Biochemist: The target is the phosphate ABC transporter substrate-binding protein from Thalassotalea.

Target sequence: MRNVKGLLILVLWLFAPLSWGQEDMVVVMSKGTPIQTLSKSEVIDIFMGKYTAFPNGELAIAVELSGEPEIRQLFYKKLINRSLASVNAYWARLKFSGRKRSVVDQDSVGEVIAYLEKNPLAIGYIPISSLNDSLKVVYRLNE

Starting minibinder: SELEEIKERAEAGDMSEEELQAAFERMEEIYQDIKSMSEEEIILFYSAMITLHEYEGELEARAAQ

Predicted complex (target, then binder):
């Protein structure tokens, strides 16, 4: 008991600051993108809209994290306060007249990142803990 | 607001098929101004669109028996 007290204090100190809060999500693009930041309204329109473009007029390529439904569910809950089931039903019923939205499905966070690195007009969402030096944060969810 | 009214009526199922089609047409008109919408307005816009499509699906399922 006595010989462990000092070690426990050290271990706790080494792991501070631990995050006790909610998982933060970030909307990201390649650092090579001409886009600096986006408003929440712009992000919503890109991920929900029929014909989506960035403010500079370039067409957006929305990247969906289709293989990670829990992360995708959190994203849409925080973005527009709707369930993933509601969002999926929306797209299934929304009949675009032969036009396809520029959307790319990826199975994992790693695949999203790889796609963004190669496509400067692609935009995706990931947990902040997955951020790396090749990516630019254009919007922070929960701010 | 108009968007809130549309959403609430669709949630309640308080729309005829004619009123539903009119609501979709009105949403297309409102969308022309989407770049000028506040954050609150665009969230409400897409929430209303989701609700309208959910209600449309319910009506189609009912008609198909």
């Amino acid at each position: 008991m006595r010989n462990v007290k000092g070690l426990l204090i050290l271990v706790l100190w080494l792991f501070a600051p631990l995050s006790w809060g909610q998982e933060d999500m970030v909307v990201v693009m390649s650092k090579g993108t001409p886009i600096q930041t986006l408003s929440k309204s712009e992000v919503i329109d890109i991920f929900m809209g029929k014909y989506t473009a960035f403010p500079n007029g370039e067409l957006a390529i929305a990247v969906e994290l289709s293989g990670e439904p829990e992360i995708r569910q959190l994203f849409y809950k925080k973005l527009i306060n709707r369930s993933l089931a509601s969002v999926n039903a929306y797209w299934a019923r929304l009949k675009f007249s032969g036009r396809k939205r520029s959307v790319v499905d990826q199975d994992s966070v790693g695949e999203v990142i790889a796609y963004l690195e190669k496509n400067p007009l692609a935009i995706g969402y990931i947990p902040i803990s997955s951020l790396n030096d090749s990516l630019k944060v254009v919007y922070r969810l929960n701010e | 607001s108009e968007l809130e009214e549309i959403k609430e009526r669709a949630e309640a199922g308080d729309m005829s098929e004619e009123e539903l089609q009119a609501a979709f047409e009105r949403m297309e008109e409102i969308y022309q101004d989407i770049k000028s919408m506040s954050e609150e307005e665009i969230i409400l816009f897409y929430s209303a669109m989701i609700t309208l499509h959910e209600y449309e699906g319910e009506l189609e399922a009912r008609a198909a028996q």

Structural biologist: All structures and binding outcomes here are computed predictions, not laboratory measurements.

Biochemist: Which binds more strongly, M49D/I50F or its parent, the starting design?

Structural biologist: The parent is predicted to. Asp49 gains a hydrogen bond to target Tyr90 and a salt bridge to Arg99, and Phe50 reaches target Ile80 and Val87. But binder Ile42 and Ile43 lose target Ile44, so the substitutions may shift the binder's third helix, which carries them.

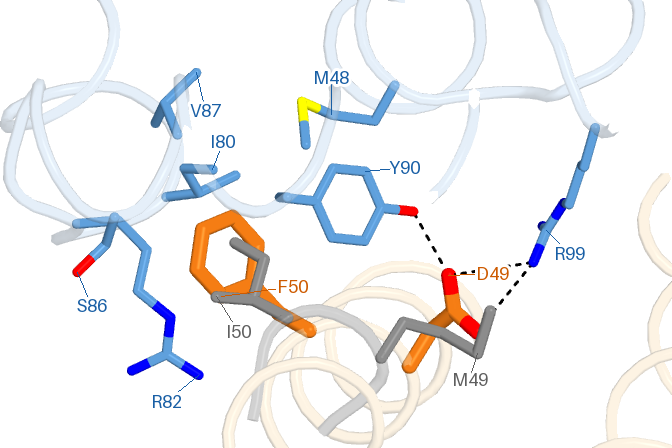
M49D/I50F near target Val87, Tyr90 and Arg99, with old side chains gray, new ones orange and target residues blue. Dashes in these pictures mark polar contacts in a single prediction; some don't hold up in repeat predictions, and the text doesn't count them.

Biochemist: Should K7D/I50Q be avoided?

Structural biologist: Yes, predicted binding drops sharply, and the variant cannot be placed reliably. Binder Lys7 has no stable contact, whereas Ile50 sits against target Met48, Arg82, Ser86 and Tyr90. Polar glutamine probably suits that patch poorly.

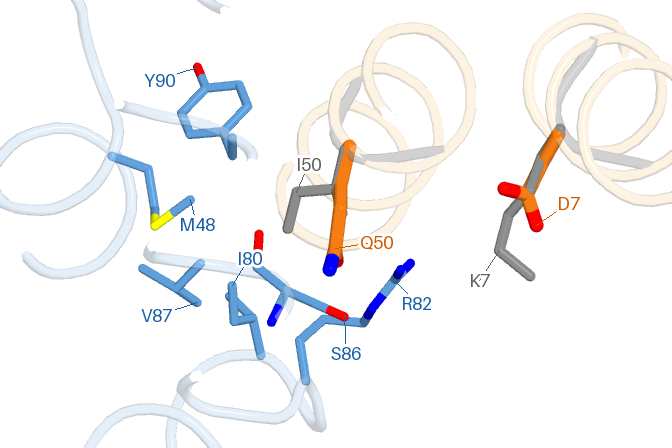
K7D/I50Q laid onto the parent's pose, with target Met48, Arg82 and Tyr90.

Biochemist: Is S47Y/E54Y a poorer binder than the parent?

Structural biologist: Yes, far poorer in the prediction, with no dependable structure. In the parent, Ser47 hydrogen-bonds to target Arg82 and Glu54 forms a salt bridge with it. Two bulky rings may crowd that arginine.

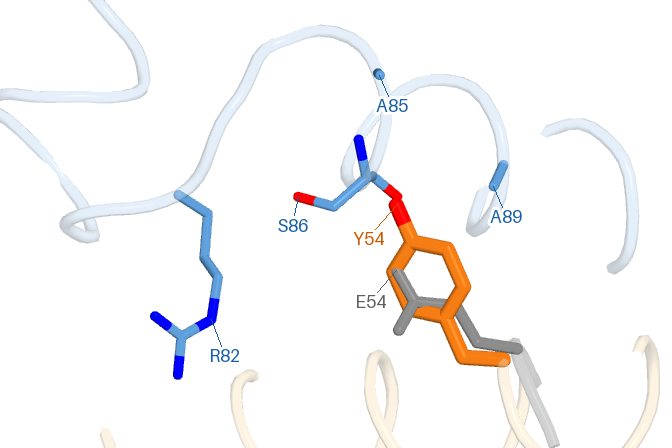
E54Y beside target Arg82, Ser86 and Ala89.

Biochemist: What does K35P/Y46F do to binding?

Structural biologist: It impairs predicted binding. Phe46 still lies against target Ile44, Met48 and Gly49 but lacks the hydroxyl that bonds to Asp45, and contacts gained elsewhere don't compensate. Pro35, though off the interface, could also disturb the binder's second helix.

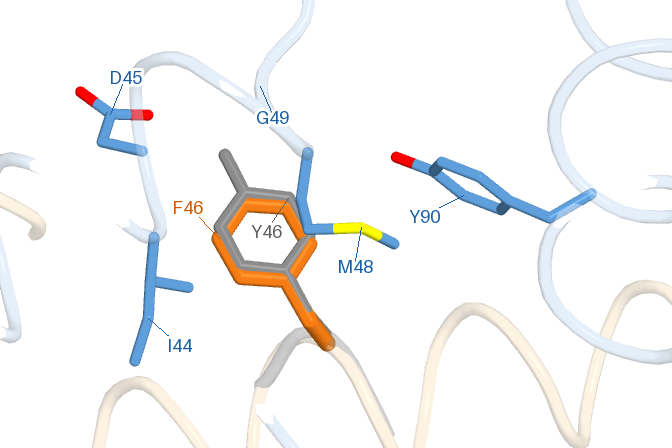
Y46F beside target Ile44, Asp45 and Met48.

Biochemist: How does K35R/H53D rank against the parent?

Structural biologist: The parent is computed to bind more strongly. Binder His53 rests on target Tyr90, Arg93 and Leu94; Asp53 forms a salt bridge with Arg93 but leaves the other two. Arg35 only grazes target Ala53. The charge pair seems a poor trade for the ring's packing.

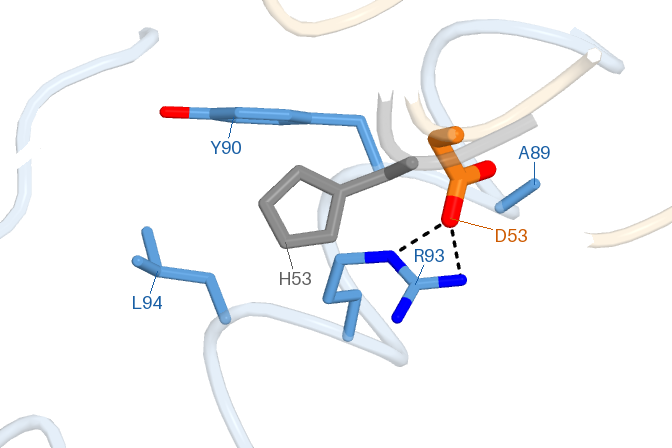
H53D beside target Tyr90, Arg93 and Leu94.

Biochemist: Should I avoid Y31H/Y46H?

Structural biologist: Yes, modelled binding falls steeply, and the binder's placement is uncertain. Both parent tyrosines hydrogen-bond to target Asp45, and the shorter histidines may not reach it.

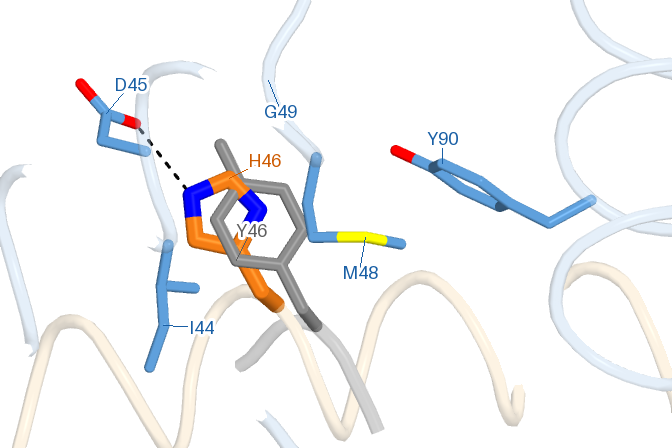
Y46H beside target Ile44, Asp45 and Met48.

Biochemist: Does E39V/S47N bind less well than the parent?

Structural biologist: No, it is predicted to bind better and becomes the parent. Like serine, Asn47 hydrogen-bonds to target Arg82, but it also packs against it and bonds to the backbone of target Ile80. Val39 still touches target Lys40, giving up glutamate's salt bridge there and a hydrogen bond to Ser41. Elsewhere, binder Glu28 and Glu56 pair with target Arg99 and Arg93, respectively. Either substitution could be responsible.

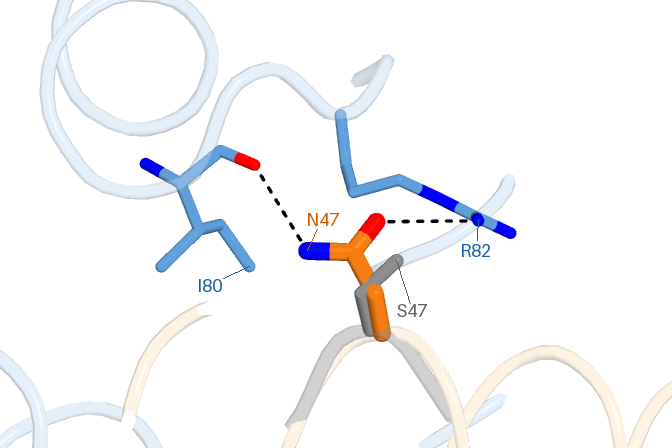
S47N beside target Ile80 and Arg82.

Biochemist: Explain what N47I/E60K does.

Structural biologist: It greatly weakens predicted binding. Ile47 touches target Arg82 but loses asparagine's hydrogen bonds, and binder Glu54 loses its salt bridge to that arginine. Lys60 also forfeits glutamate's bridge to target Arg93, so both substitutions plausibly hurt.

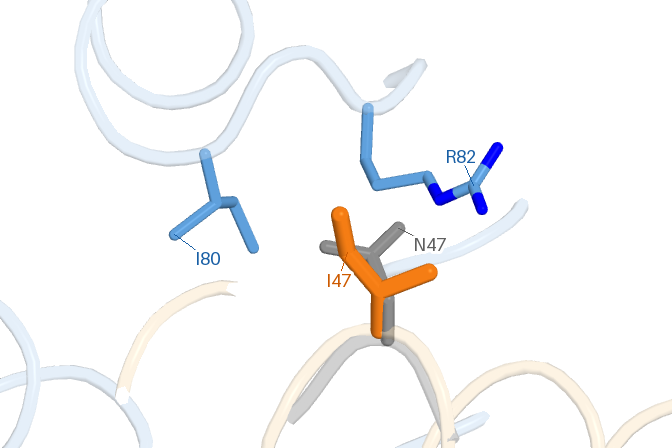
N47I beside target Ile80 and Arg82.

Biochemist: Which is stronger, I42Y/T51Y or the parent?

Structural biologist: The parent, by a wide predicted margin. Its Ile42 fits against target Ser41 and Ile44, while Thr51 brushes target Arg82. Tyrosines may be too large here, though there is no trustworthy structure to show it.

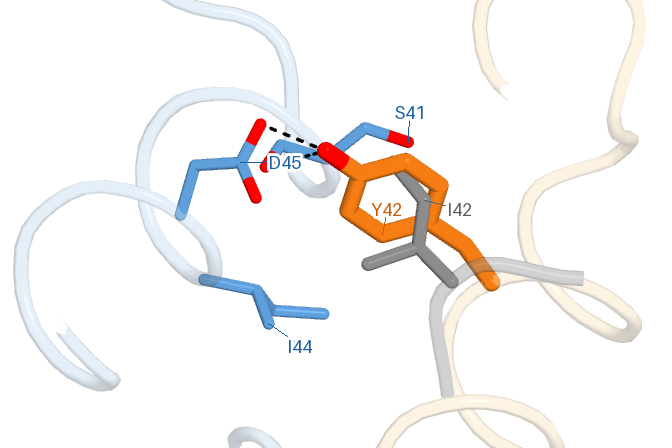
I42Y beside target Ser41, Ile44 and Asp45.

Biochemist: Should Y31K/M37L be avoided?

Structural biologist: No, it boosts predicted binding, and both substitutions carry forward. On the binder's second helix, Lys31 replaces tyrosine's hydrogen bond to target Asp45 with a salt bridge, and binder Ile34 settles against the same aspartate. Loop residue 37 only skims target Ser41 either way, so the charge pairing is the likelier cause.

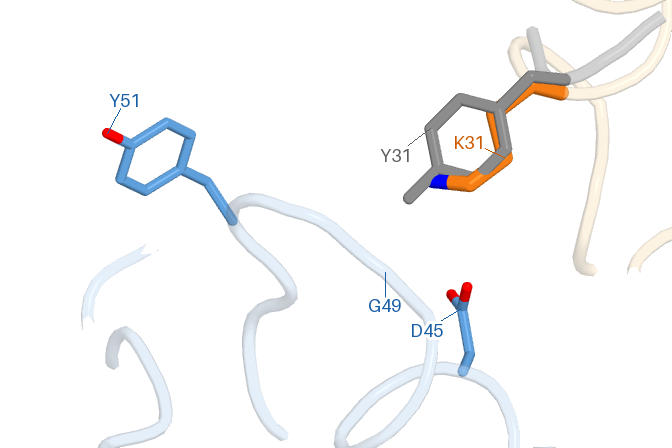
Y31K beside target Asp45, Gly49 and Tyr51.

Biochemist: Is E25A/E54F a poorer binder than this parent?

Structural biologist: No, it is predicted to be about equivalent, so the parent stays. Binder position 25 has no stable contact before or after. Phe54 loses glutamate's links to target Arg82 and Ser86, which suggests they are dispensable.

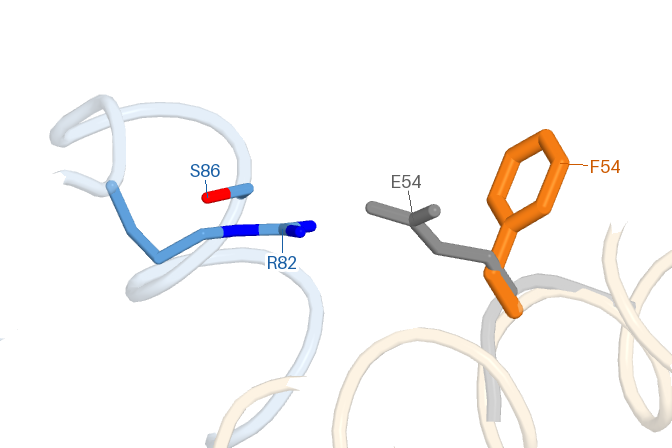
E54F beside target Arg82 and Ser86.

Biochemist: How does K31L/H53F affect binding?

Structural biologist: It severely impairs modelled binding. Leu31 loses the salt bridge to target Asp45, while Phe53 keeps histidine's contacts with target Tyr90, Arg93 and Leu94. The lost charge may matter, but the contacts don't fully explain so large a drop.

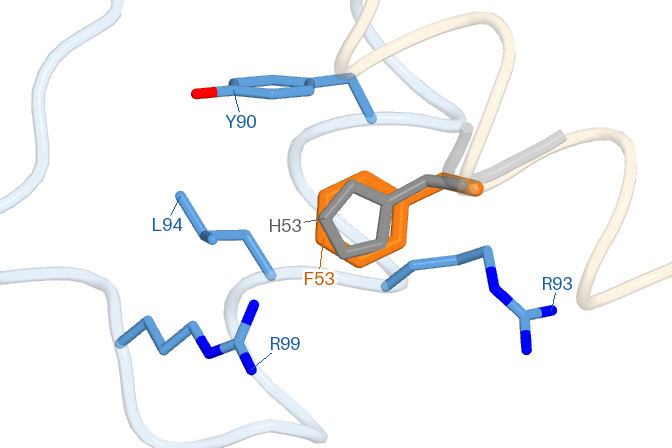
H53F beside target Tyr90, Arg93 and Leu94.

Biochemist: Rank V39Y/E56Y against the parent.

Structural biologist: The parent is expected to bind far more strongly. Tyr39 adds a hydrogen bond to target Lys40, but Tyr56 hardly meets target Arg93, where glutamate both packs and pairs its charge. Binder Ile43 also loses target Ile80. These losses probably outweigh the gain.

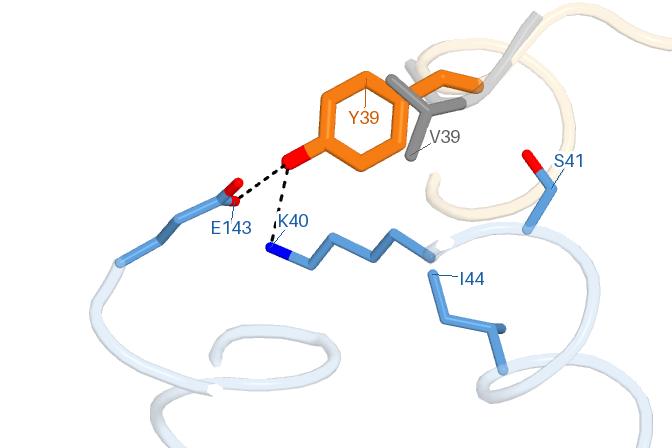
V39Y beside target Lys40, Ser41 and Ile44.

Biochemist: Should I avoid Y46V/N47I?

Structural biologist: Yes, predicted binding drops heavily, with no reliable arrangement of the complex. Valine lacks the ring and hydroxyl that serve target Ile44, Asp45, Met48 and Gly49. Isoleucine's side chain cannot hydrogen-bond to target Ile80 or Arg82. Two neighbouring anchors probably go at once.

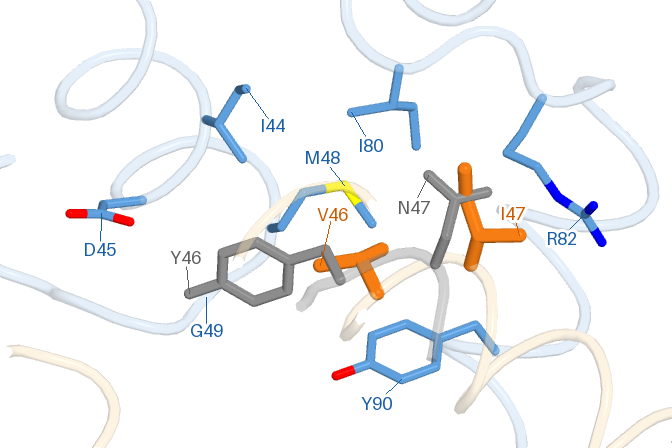
Y46V/N47I beside target Asp45, Met48, Ile80 and Arg82.

Biochemist: Is K7L/E54L weaker than the parent?

Structural biologist: No, it is computed to bind better and becomes the parent. Leu54 trades polar links to target Arg82 and Ser86 for packing on Ser86 and Ala89, small residues that leucine may fit better than an aromatic ring does. Leu7 makes no lasting contact, but removing a positive charge near target Arg82 could help too.

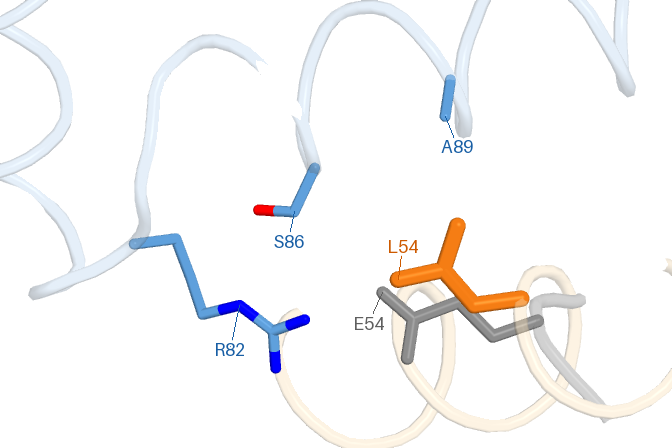
E54L beside target Arg82, Ser86 and Ala89.

Biochemist: What does E28D/N47E do?

Structural biologist: It greatly reduces predicted binding. The shorter Asp28 loses the salt bridge to target Arg99. Glu47 touches target Arg82 without forming a salt bridge, and asparagine's hydrogen bonds to it and Ile80 disappear. That site seems to favor a hydrogen-bond donor.

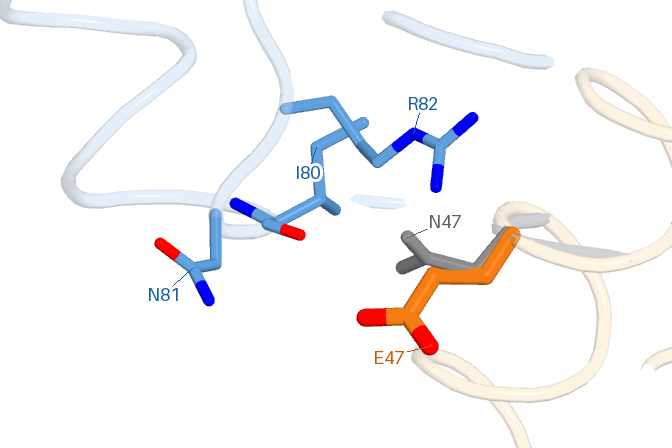
N47E beside target Ile80, Asn81 and Arg82.

Biochemist: Which binds more strongly, H53L/E56W or the parent?

Structural biologist: The parent is predicted to be much stronger, and the variant's position is unresolved. Binder His53 and Glu56 together cover target Tyr90, Arg93 and Leu94. Losing both the histidine ring and the acid probably undoes that fit.

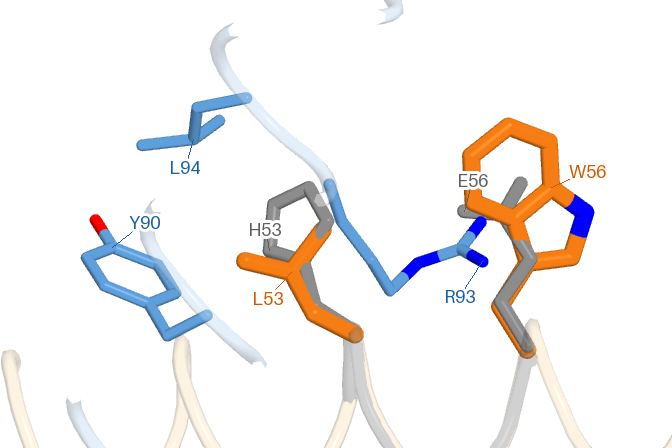
H53L/E56W laid onto the parent's pose, with target Tyr90, Arg93 and Leu94.

Biochemist: Should Y46F/I50V be avoided?

Structural biologist: Yes, computed binding falls sharply, and no convincing complex emerges. Phe46 lacks the hydroxyl for target Asp45, and Val50 offers one less carbon to the patch around target Met48 and Tyr90. Even small trims seem costly when combined here.

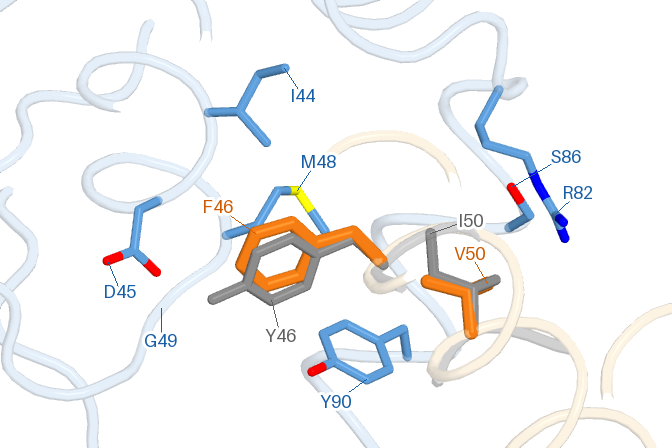
Y46F/I50V laid onto the parent's pose, with target Asp45, Met48 and Tyr90.

Biochemist: Which design is best overall?

Structural biologist: The one carrying K7L/Y31K/M37L/E39V/S47N/E54L. It is predicted to bind far better than the start, with a confidently modelled interface.

Its sequence: SELEEILERAEAGDMSEEELQAAFERMEEIKQDIKSLSVEEIILFYNAMITLHLYEGELEARAAQ

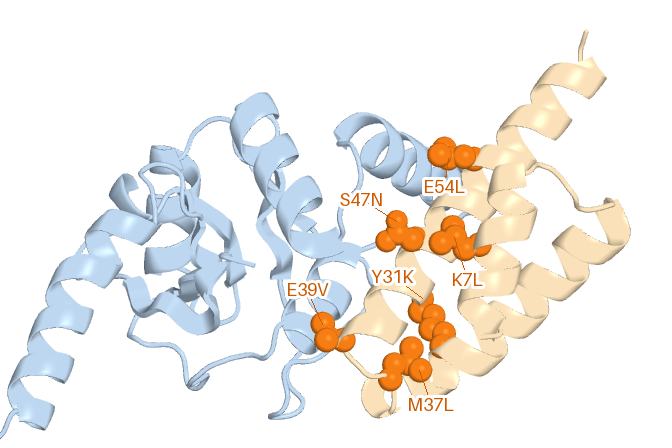
The final complex, with the target pale blue, the binder pale orange and side chains that differ from the start as orange spheres.

Biochemist: What does this target want from a binder?

Structural biologist: The predictions favor an interface carried by the binder's third helix. At its centre, Tyr46 supplies a ring and a hydroxyl for target Asp45, Asn47 hydrogen-bonds to target Ile80 and Arg82, and Ile50 packs against target Met48 and Tyr90. Aliphatic side chains suit binder positions 39, 42, 43 and 54, and His53 covers target Tyr90 and Leu94.

Around that core, they favor glutamates at binder positions 56 and 60 for target Arg93, and at 28 for target Arg99. Lysine looks useful at binder position 31, although its bridge to target Asp45 is not among the final model's contacts.

They disfavor aromatic rings at binder positions 42, 47, 50, 51 and 56, trimming Tyr46 or Ile50, replacing His53, putting isoleucine or glutamate at 47, and losing the outer salt bridges. Because the substitutions all come in pairs, each single-position preference remains an inference.